Q: A phenylalanine on the target, shikimate kinase from Paenibacillus, sits among a leucine, a tyrosine and a tryptophan from this minibinder's helices. Elsewhere, a binder strand pairs with the target's strands.

Target: MGTGKSTVGARLAEQLKLRFRDLDEEIASRMGRPIPDIFAERGEAYFRDQEGRILSLLLGEEISQIIATGGGAVLKEENRKRMKEQATVIHLTAEEATIVKRVRQDRSRPLLQGDVEERVRHLMTERRGLYDFAHLCVPTDSESVEQLCTRILSYIERN

Starting binder: SALRFAIRDEGRSFEEALEEYRESDDPIRGAYYLLYELVGATEEERAELWRLIAKARAEPDPEARERLLDEIFDLLLEYFAEGYSGLFLVIRRQ

Here is the predicted structure of the unmutated complex.
């Protein structure tokens, strides 16, 4: 399924001379099977337990590295706490206004028959609670990979 | 992963990314992967999707399976706002 790698994360790792890891790839490698197969056979609760265990192992390594994660890793509070305590966490996201605009342009969808702005705002509010633990949130709507990397590097150097 | 890259590219929508999975040679597997990436839905909503995907996987009638797949992918799109929740970079320095 594509390369599975974050272009921003990989470029940052190259510039900082750090190892780059993708949590999805680490999970699949350590469990010996593709993530969709694990999810289908064992379900979400089992998968999230393994995800948290593997994340903890990676964070416990005594090396400098960048770990890219998808959204699933942030579902559990213990994972969020561990990441914030042991690393600098950067969240790459989209602006709420951009999401509302894109959803409104697709008005044929059944779910969108109600108040679109209220529905999107509710979803964004729930996601904000999951994402507030990050040290820096970087909107990605209008910046190139190079611009995003420069912004993140500036943040890291000040902190 | 391909979904995280699609969010980064201007002009690419979540709909286009989902269609790639829907039109793949294994849309059931694609649906499980998309469910794994789905953060915006509640635990209960994800569990319902998981059951629906399992139902489609077990469905022997090709036409009924396709209808279930259409329903699954419509729900995935509805639970997932454009601009997918994003990516976390966890940077650890010595």
């Amino acid at each position: 399924m594509g390369t599975g790698k974050s272009t921003v994360g990989a470029r940052l790792a190259e510039q900082l001379k750090l190892r780059f890891r993708d949590l999805d790839e680490e999970i699949a490698s350590r469990m010996g099977r593709p993530i969709p197969d694990i999810f289908a056979e064992r379900g979400e609760a089992y998968f999230r337990d393994q995800e948290g265990r593997i994340l903890s192992l990676l964070l416990g390594e005594e090396i400098s590295q960048i770990i890219a994660t998808g959204g699933g890793a942030v579902l559990k509070e213990e994972n969020r706490k561990r990441m914030k305590e042991q690393a600098t966490v950067i969240h790459l996201t989209a602006e709420e206004a951009t999401i509302v605009k894109r959803v409104r342009q697709d008005r044929s969808r059944p779910l969108l028959q109600g108040d679109v702005e209220e529905r999107v705002r509710h979803l964004m509010t729930e996601r904000r609670g999951l994402y507030d633990f990050a040290h820096l949130c970087v909107p990605t709507d209008s910046e190139s990979v190079e611009q995003l990397c420069t912004r993140i590097l500036s943040y890291i150097e000040r902190n | 992963s391909a979904l995280r890259f699609a969010i980064r590219d201007e002009g690419r929508s979540f709909e286009e990314a989902l269609e790639e999975y829907r039109e793949s040679d294994d849309p059931i597997r694609g649906a499980y992967y998309l469910l794994y990436e789905l953060v915006g839905a509640t635990e209960e909503e994800r569990a319902e999707l998981w059951r629906l995907i399992a139902k489609a996987r077990a469905e022997p009638d090709p036409e009924a399976r396709e209808r279930l797949l259409d329903e699954i992918f419509d729900l995935l799109l509805e639970y997932f706002a454009e601009g997918y929740s994003g990516l976390f970079l966890v940077i650890r320095r010595q």

A: All structures and outcomes here are model predictions, and experiments might disagree. Each step alters the baseline, the best binder so far. Swapped residues are the binder's; those they touch are the target's.

Q: Take L77F, Y84K, R92E and Q94I. Leu77 grazes Asp106, Tyr84 grazes Arg127, Arg92 hydrogen-bonds to the Leu59 and Glu61 backbones, and Gln94 rests on Ile63. I claim binding stays about equal. True?

A: True, as predicted, so the baseline stays. Glu92 trades those bonds for one to Gln65, and Phe77 meets Arg102 and Arg109. Strand pairing survives, perhaps cushioning the charge reversal.

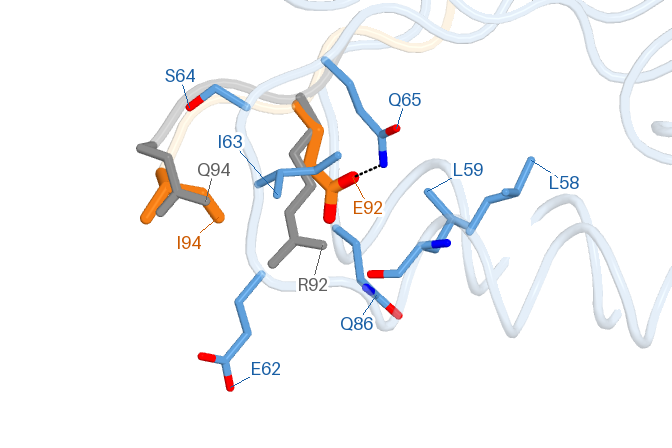
R92E and Q94I, with old side chains gray, new ones orange, and target residues including Leu59, Ile63 and Gln65 blue. The close-ups each come from a single predicted structure, whose polar contacts are dashed; some don't hold up in repeat predictions, and the text doesn't count them.

Q: Binder Arg29 salt-bridges Asp37, Tyr32 covers Pro36 and Ala40, and Glu78 bonds to Leu111's backbone. True or false: R29K, Y32F and E78D cost binding.

A: False; predicted binding holds, and the baseline stands. Lys29 keeps the bridge, Phe32 adds Phe39, and Asp78 exchanges its bond for a bridge to Arg109. These conservative swaps seem to balance out.

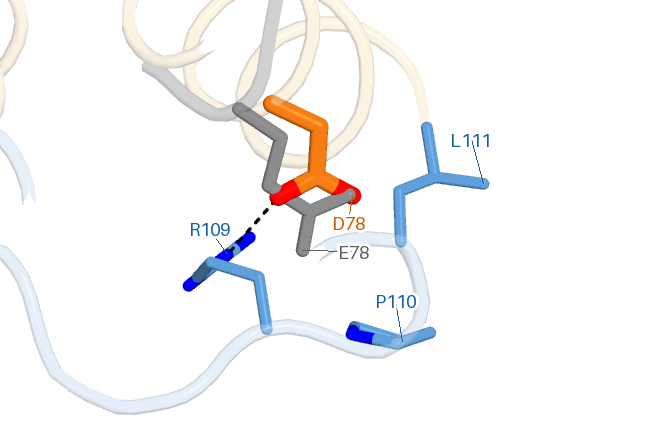
E78D beside target Arg109, Pro110 and Leu111.

Q: I can only afford improvements. Do L35Y, F80N, S85G and R92H qualify? Leu35 touches Phe39, Phe80 nothing steadily, Ser85 Tyr131, and Arg92 Leu59 and Glu61.

A: They don't; predicted binding falls. Tyr35 bonds to Glu44 and His92 to Gln65. However, binder Trp50 loses its hydrogen bond to Phe39's backbone and binder Arg46 its packing against Glu44, possibly crowded by the tyrosine.

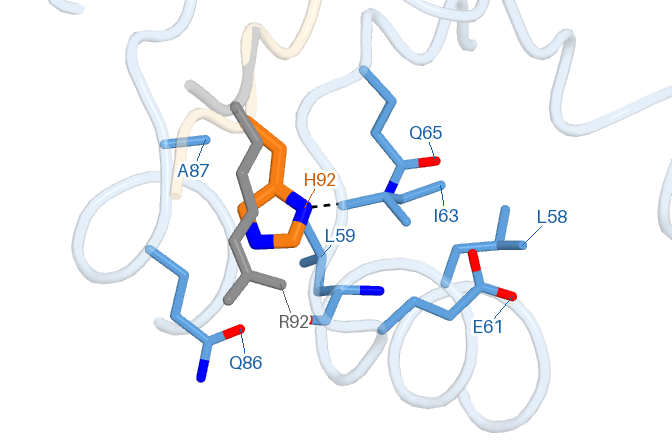
R92H among target Leu59, Glu61 and Gln65.

Q: D9Q, where the first helix's Asp9 has no steady partner: keep or toss?

A: Keep; modelled binding improves, making this the baseline. Gln9 only brushes Thr140, but binder Phe5 gains Ala94 and binder Arg8 bonds to Glu95's backbone. Shedding a negative charge may help the helix settle near the target's Glu95 and Asp141.

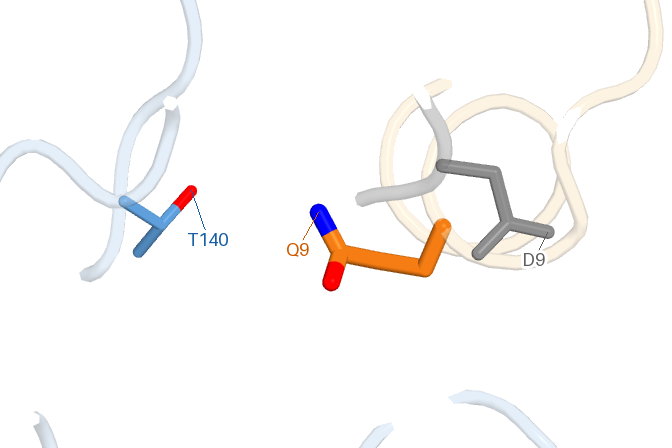
D9Q near target Thr140.

Q: Now Y32V, Y79F, I91L and Q94Y. Tyr32 covers Pro36, Tyr79 Leu111, the strand's Ile91 Ile66 and Ile156, and Gln94 Ile63. Is binding about equal?

A: No, it is predicted to be far worse. Leu91 keeps its partners, but Phe79 leaves Leu111, while Trp50's bond and the binder's new Phe5 and Arg8 contacts vanish. No single swap can be blamed.

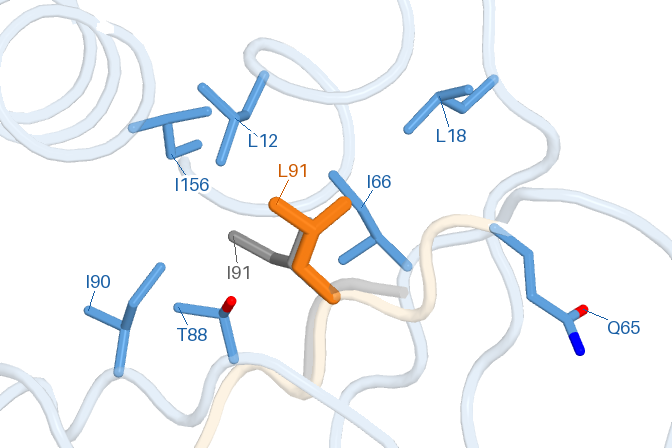
I91L among target Ile66, Thr88 and Ile156.

Q: On the binder's strand, Phe88 nestles against Val74, His91, Tyr131 and Phe133. True or false: F88N costs binding.

A: False; computed binding is retained, leaving the baseline unchanged. Asn88 touches Val89 and Tyr131, bonds to His91 and still pairs with Thr69's backbone, which may offset the missing ring.

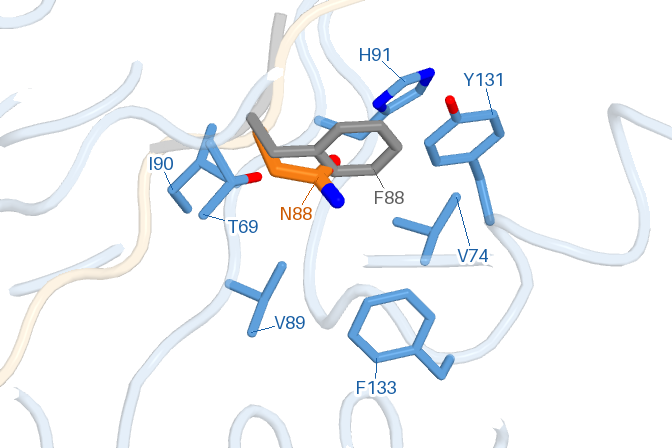
F88N among target Thr69, His91 and Tyr131.

Q: Do R8H, W50T and Q94W qualify as an improvement? Arg8 bridges Asp141 and bonds to Glu95, Trp50 lies against Phe39 and Gly43, and Gln94 touches Ile63.

A: No; expected binding drops. His8 touches Thr93 and Ala94 without either polar link, and Thr50 holds nothing steadily. Either loss could outweigh Trp94's added contact with Glu62.

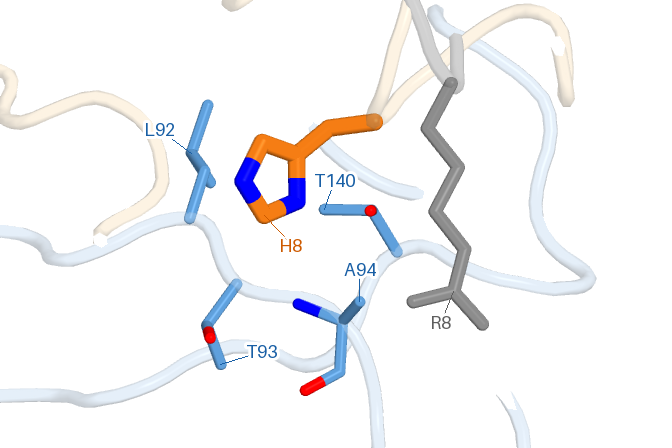
R8H near target Thr93 and Ala94, with the old binder overlaid on the new pose.

Q: F88A strips away the ring touching Val74, His91, Tyr131 and Phe133. Keep or toss?

A: Either; predicted binding is about the same, so the baseline keeps Phe88. Ala88 still pairs with Thr69. As with asparagine, the backbone appears to matter more than the side chain.

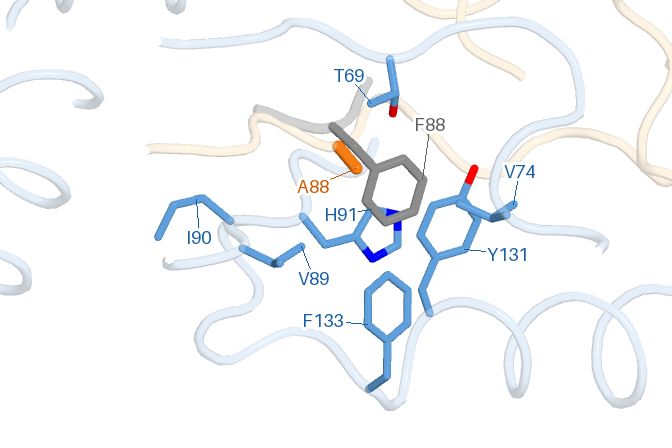
F88A among target Thr69, Val74 and Phe133.

Q: Next door, binder Leu87 touches Lys5 and Leu92. Claim: L87I binds about as well as the baseline.

A: True in the model, and the baseline stays. Ile87 loses Lys5 but still packs and pairs with Leu92, which seems sufficient.

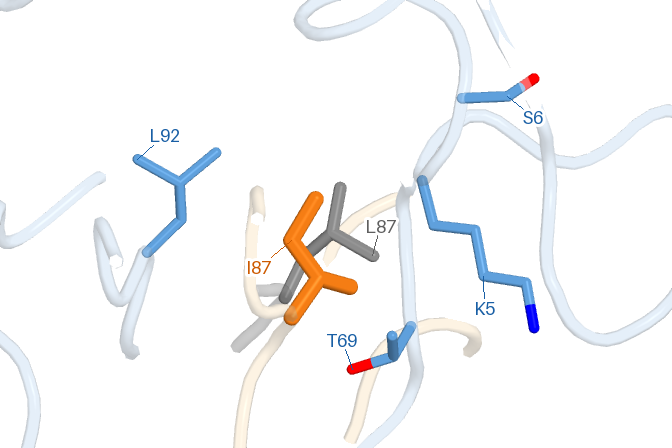
L87I beside target Lys5 and Leu92.

Q: Binder Tyr36 bonds to Asp24 and contacts Ile35, Phe39 and Phe47; Val39 touches Gly71 and Leu75; Arg93 meets Ile156 and bridges Glu157. Would Y36T, V39Y and R93M cost binding?

A: Yes, the predicted loss is large. Thr36 gives up Asp24 and Phe47, Tyr39 loses Leu75, and Met93 shifts to Leu18. Binder Trp50's bond also goes, so the damage may have several sources.

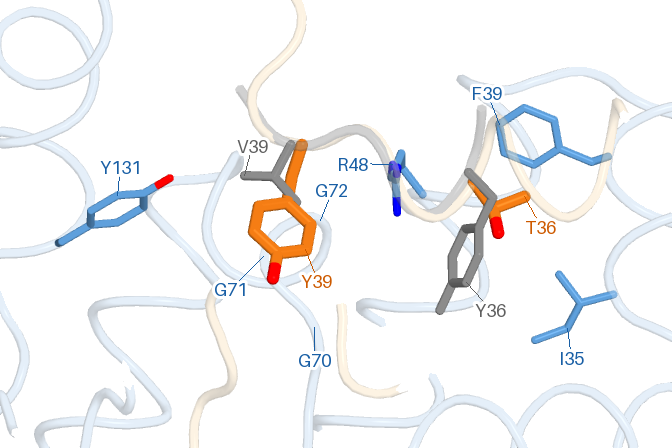
Y36T and V39Y near target Ile35, Phe39 and Gly71.

Q: Do R8H, Y21W, R46Y and Y84W earn a place in my budget? Arg8 bridges Asp141, Tyr21 lacks steady contact, Arg46 bridges Glu44, and Tyr84 bonds to His91.

A: They don't; predicted binding falls sharply. The binder cannot be placed reliably, so no contacts explain it, though removing salt bridges while adding bulk is a plausible cause.

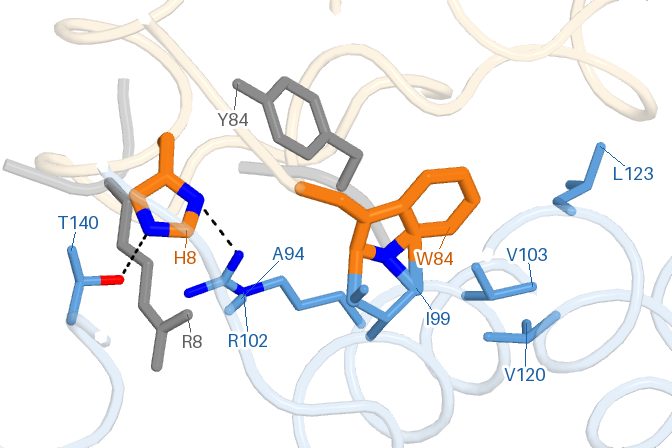
Y84W and R8H with target Ala94, Arg102 and Thr140.

Q: E23A, Y36S, L87Y and R92K: keep or toss? Glu23 has no steady partner, Tyr36 bonds to Asp24, Leu87 touches Lys5 and Leu92, and Arg92 bonds to Leu59 and Glu61.

A: Keep; computed binding improves, and all four join the baseline. Ser36 retains Phe39 and Phe47 while binder Tyr33 takes over Asp24. Tyr87 keeps its backbone pairing, and Lys92 keeps its bonds while packing against Leu59. That repacking may help, but no swap is isolated.

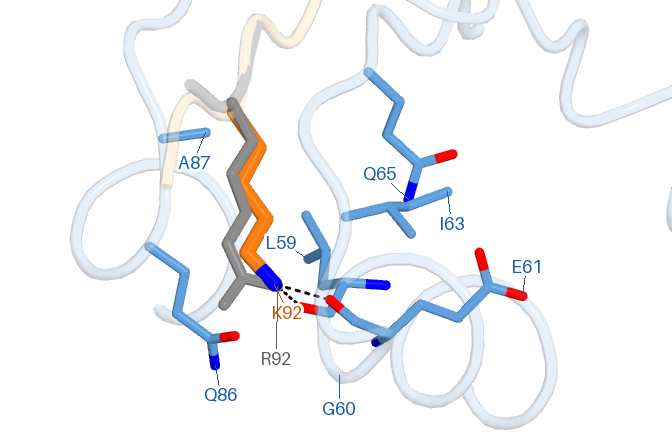
R92K among target Leu59, Glu61 and Gln65.

Q: Consider E15D, A41L and V90I. Glu15 lacks steady contact, Ala41 skims Leu123, and the strand's Val90 fits against Ile67 and Met83. Claim: binding is about equal.

A: False; it is modelled as far worse. Ile90 adds Thr69, Asp15 grazes Arg102 and Leu41 grazes Arg127, but binder Tyr33 and Trp50 lose their bonds. Extra bulk may displace the helices.

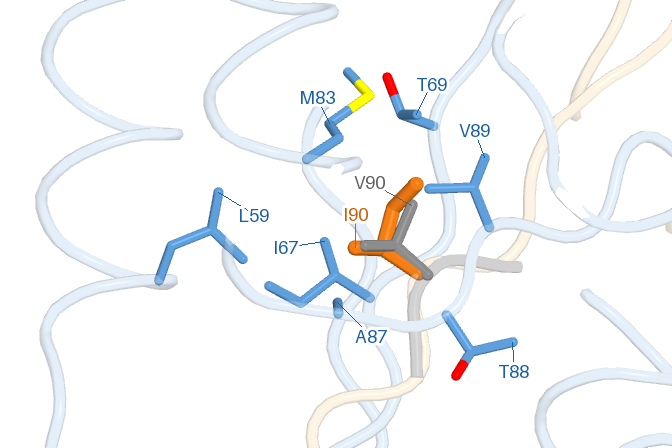
V90I among target Ile67, Thr69 and Met83.

Q: True or false: F5Y, R8Y and E82R cost binding. Phe5 now has no steady partner, Arg8 only brushes Thr140 and Asp141, and Glu82's backbone bonds to Arg127.

A: False; predicted binding rises, giving a new baseline. Tyr5 lies along Gly4, Lys5 and Ser6 and bonds to Asp22. Tyr8 covers Thr93 and Ala94, while Arg82 merely skims Val120 and Met124. Tyrosine's ring and hydroxyl probably suit this partly polar surface, though credit belongs to the set.

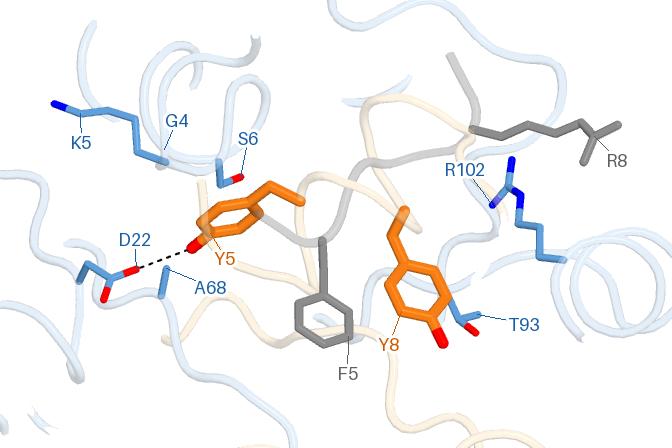
R8Y and F5Y near target Lys5, Asp22 and Thr93, with the old binder overlaid on the new pose.

Q: Binder Glu15 now bridges Arg104, Asp74 grazes Arg109, Glu78 touches Leu111, and Arg93 touches Ile156. Do E15L, D74L, E78K and R93I qualify for my budget?

A: No; expected binding drops steeply. Leu15, Leu74 and Ile93 make only glancing contacts, and Lys78 has no steady one. Stripping acids near the target's arginines probably hurts, and binder Tyr5 also slips off Gly4, Lys5 and Ser6.

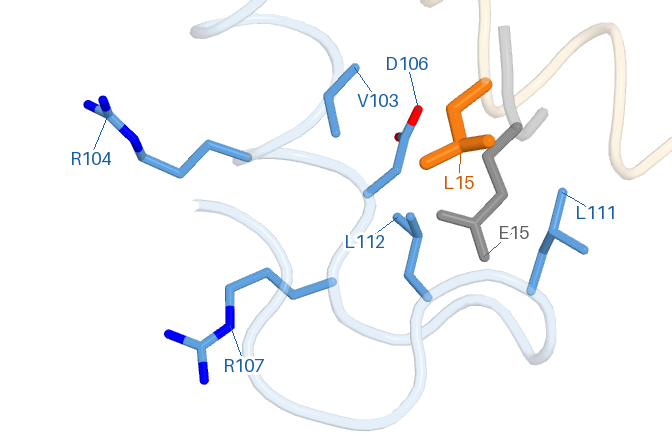
E15L near target Arg104 and Asp106.

Q: Binder Glu37 sits near the like-charged Asp24, Arg46 bridges Glu44, and Leu77 holds nothing steadily. E37R, R46F and L77E: keep or toss?

A: Toss; predicted binding worsens. Arg37 bridges Asp24 but approaches Arg48, apparently exchanging one repulsion for another. Phe46 touches Phe39 and Glu44 without the salt bridge, and Glu77 finds no partner.

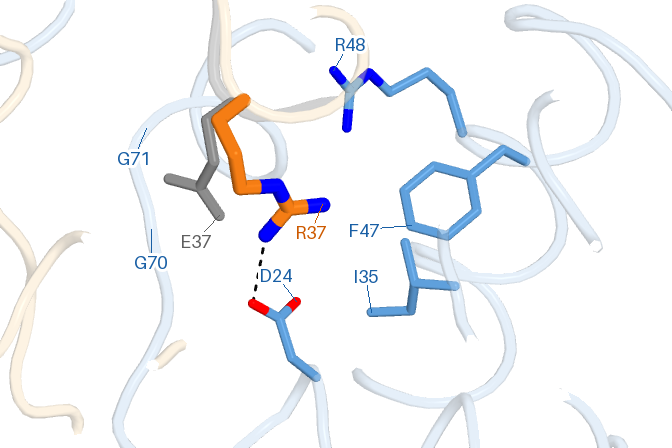
E37R near target Asp24 and Arg48.

Q: Which design is best overall?

A: The one carrying D9Q, then E23A, Y36S, L87Y and R92K, then F5Y, R8Y and E82R. It is predicted to bind far better than the start, with a confidently modelled interface.

Final binder: SALRYAIYQEGRSFEEALEEYRASDDPIRGAYYLLSELVGATEEERAELWRLIAKARAEPDPEARERLLDEIFDLLLEYFARGYSGYFLVIKRQ

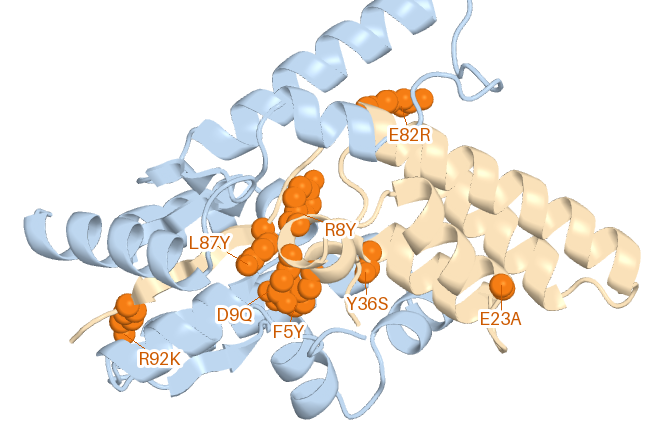
The final complex, target pale blue and binder pale orange, with side chains that differ from the start as orange spheres.

Q: What does this target want from a binder?

A: The predictions favor a backbone-paired strand at binder positions 87 to 92. Positions 87 and 88 tolerate different side chains, while Leu89, Val90 and Ile91 supply hydrophobic packing and Lys92 reaches the target's backbone. On the binder's helices, they favor tyrosines at 5 and 8, glutamine over aspartate at 9, acids at 15 and 78 near the target's arginines, and Arg46 facing target Glu44. Position 36 can be small.

They also favor keeping binder Trp50 bonded to the backbone of target Phe39, since every variant seen to lose that bond fares worse. They discourage extra bulk at binder positions 39, 41 and 90, and hydrophobic replacements for Arg46 or Arg93. Only positions 9, 87 and 88 have single swaps behind them, so the other preferences are inferences from contacts and grouped swaps.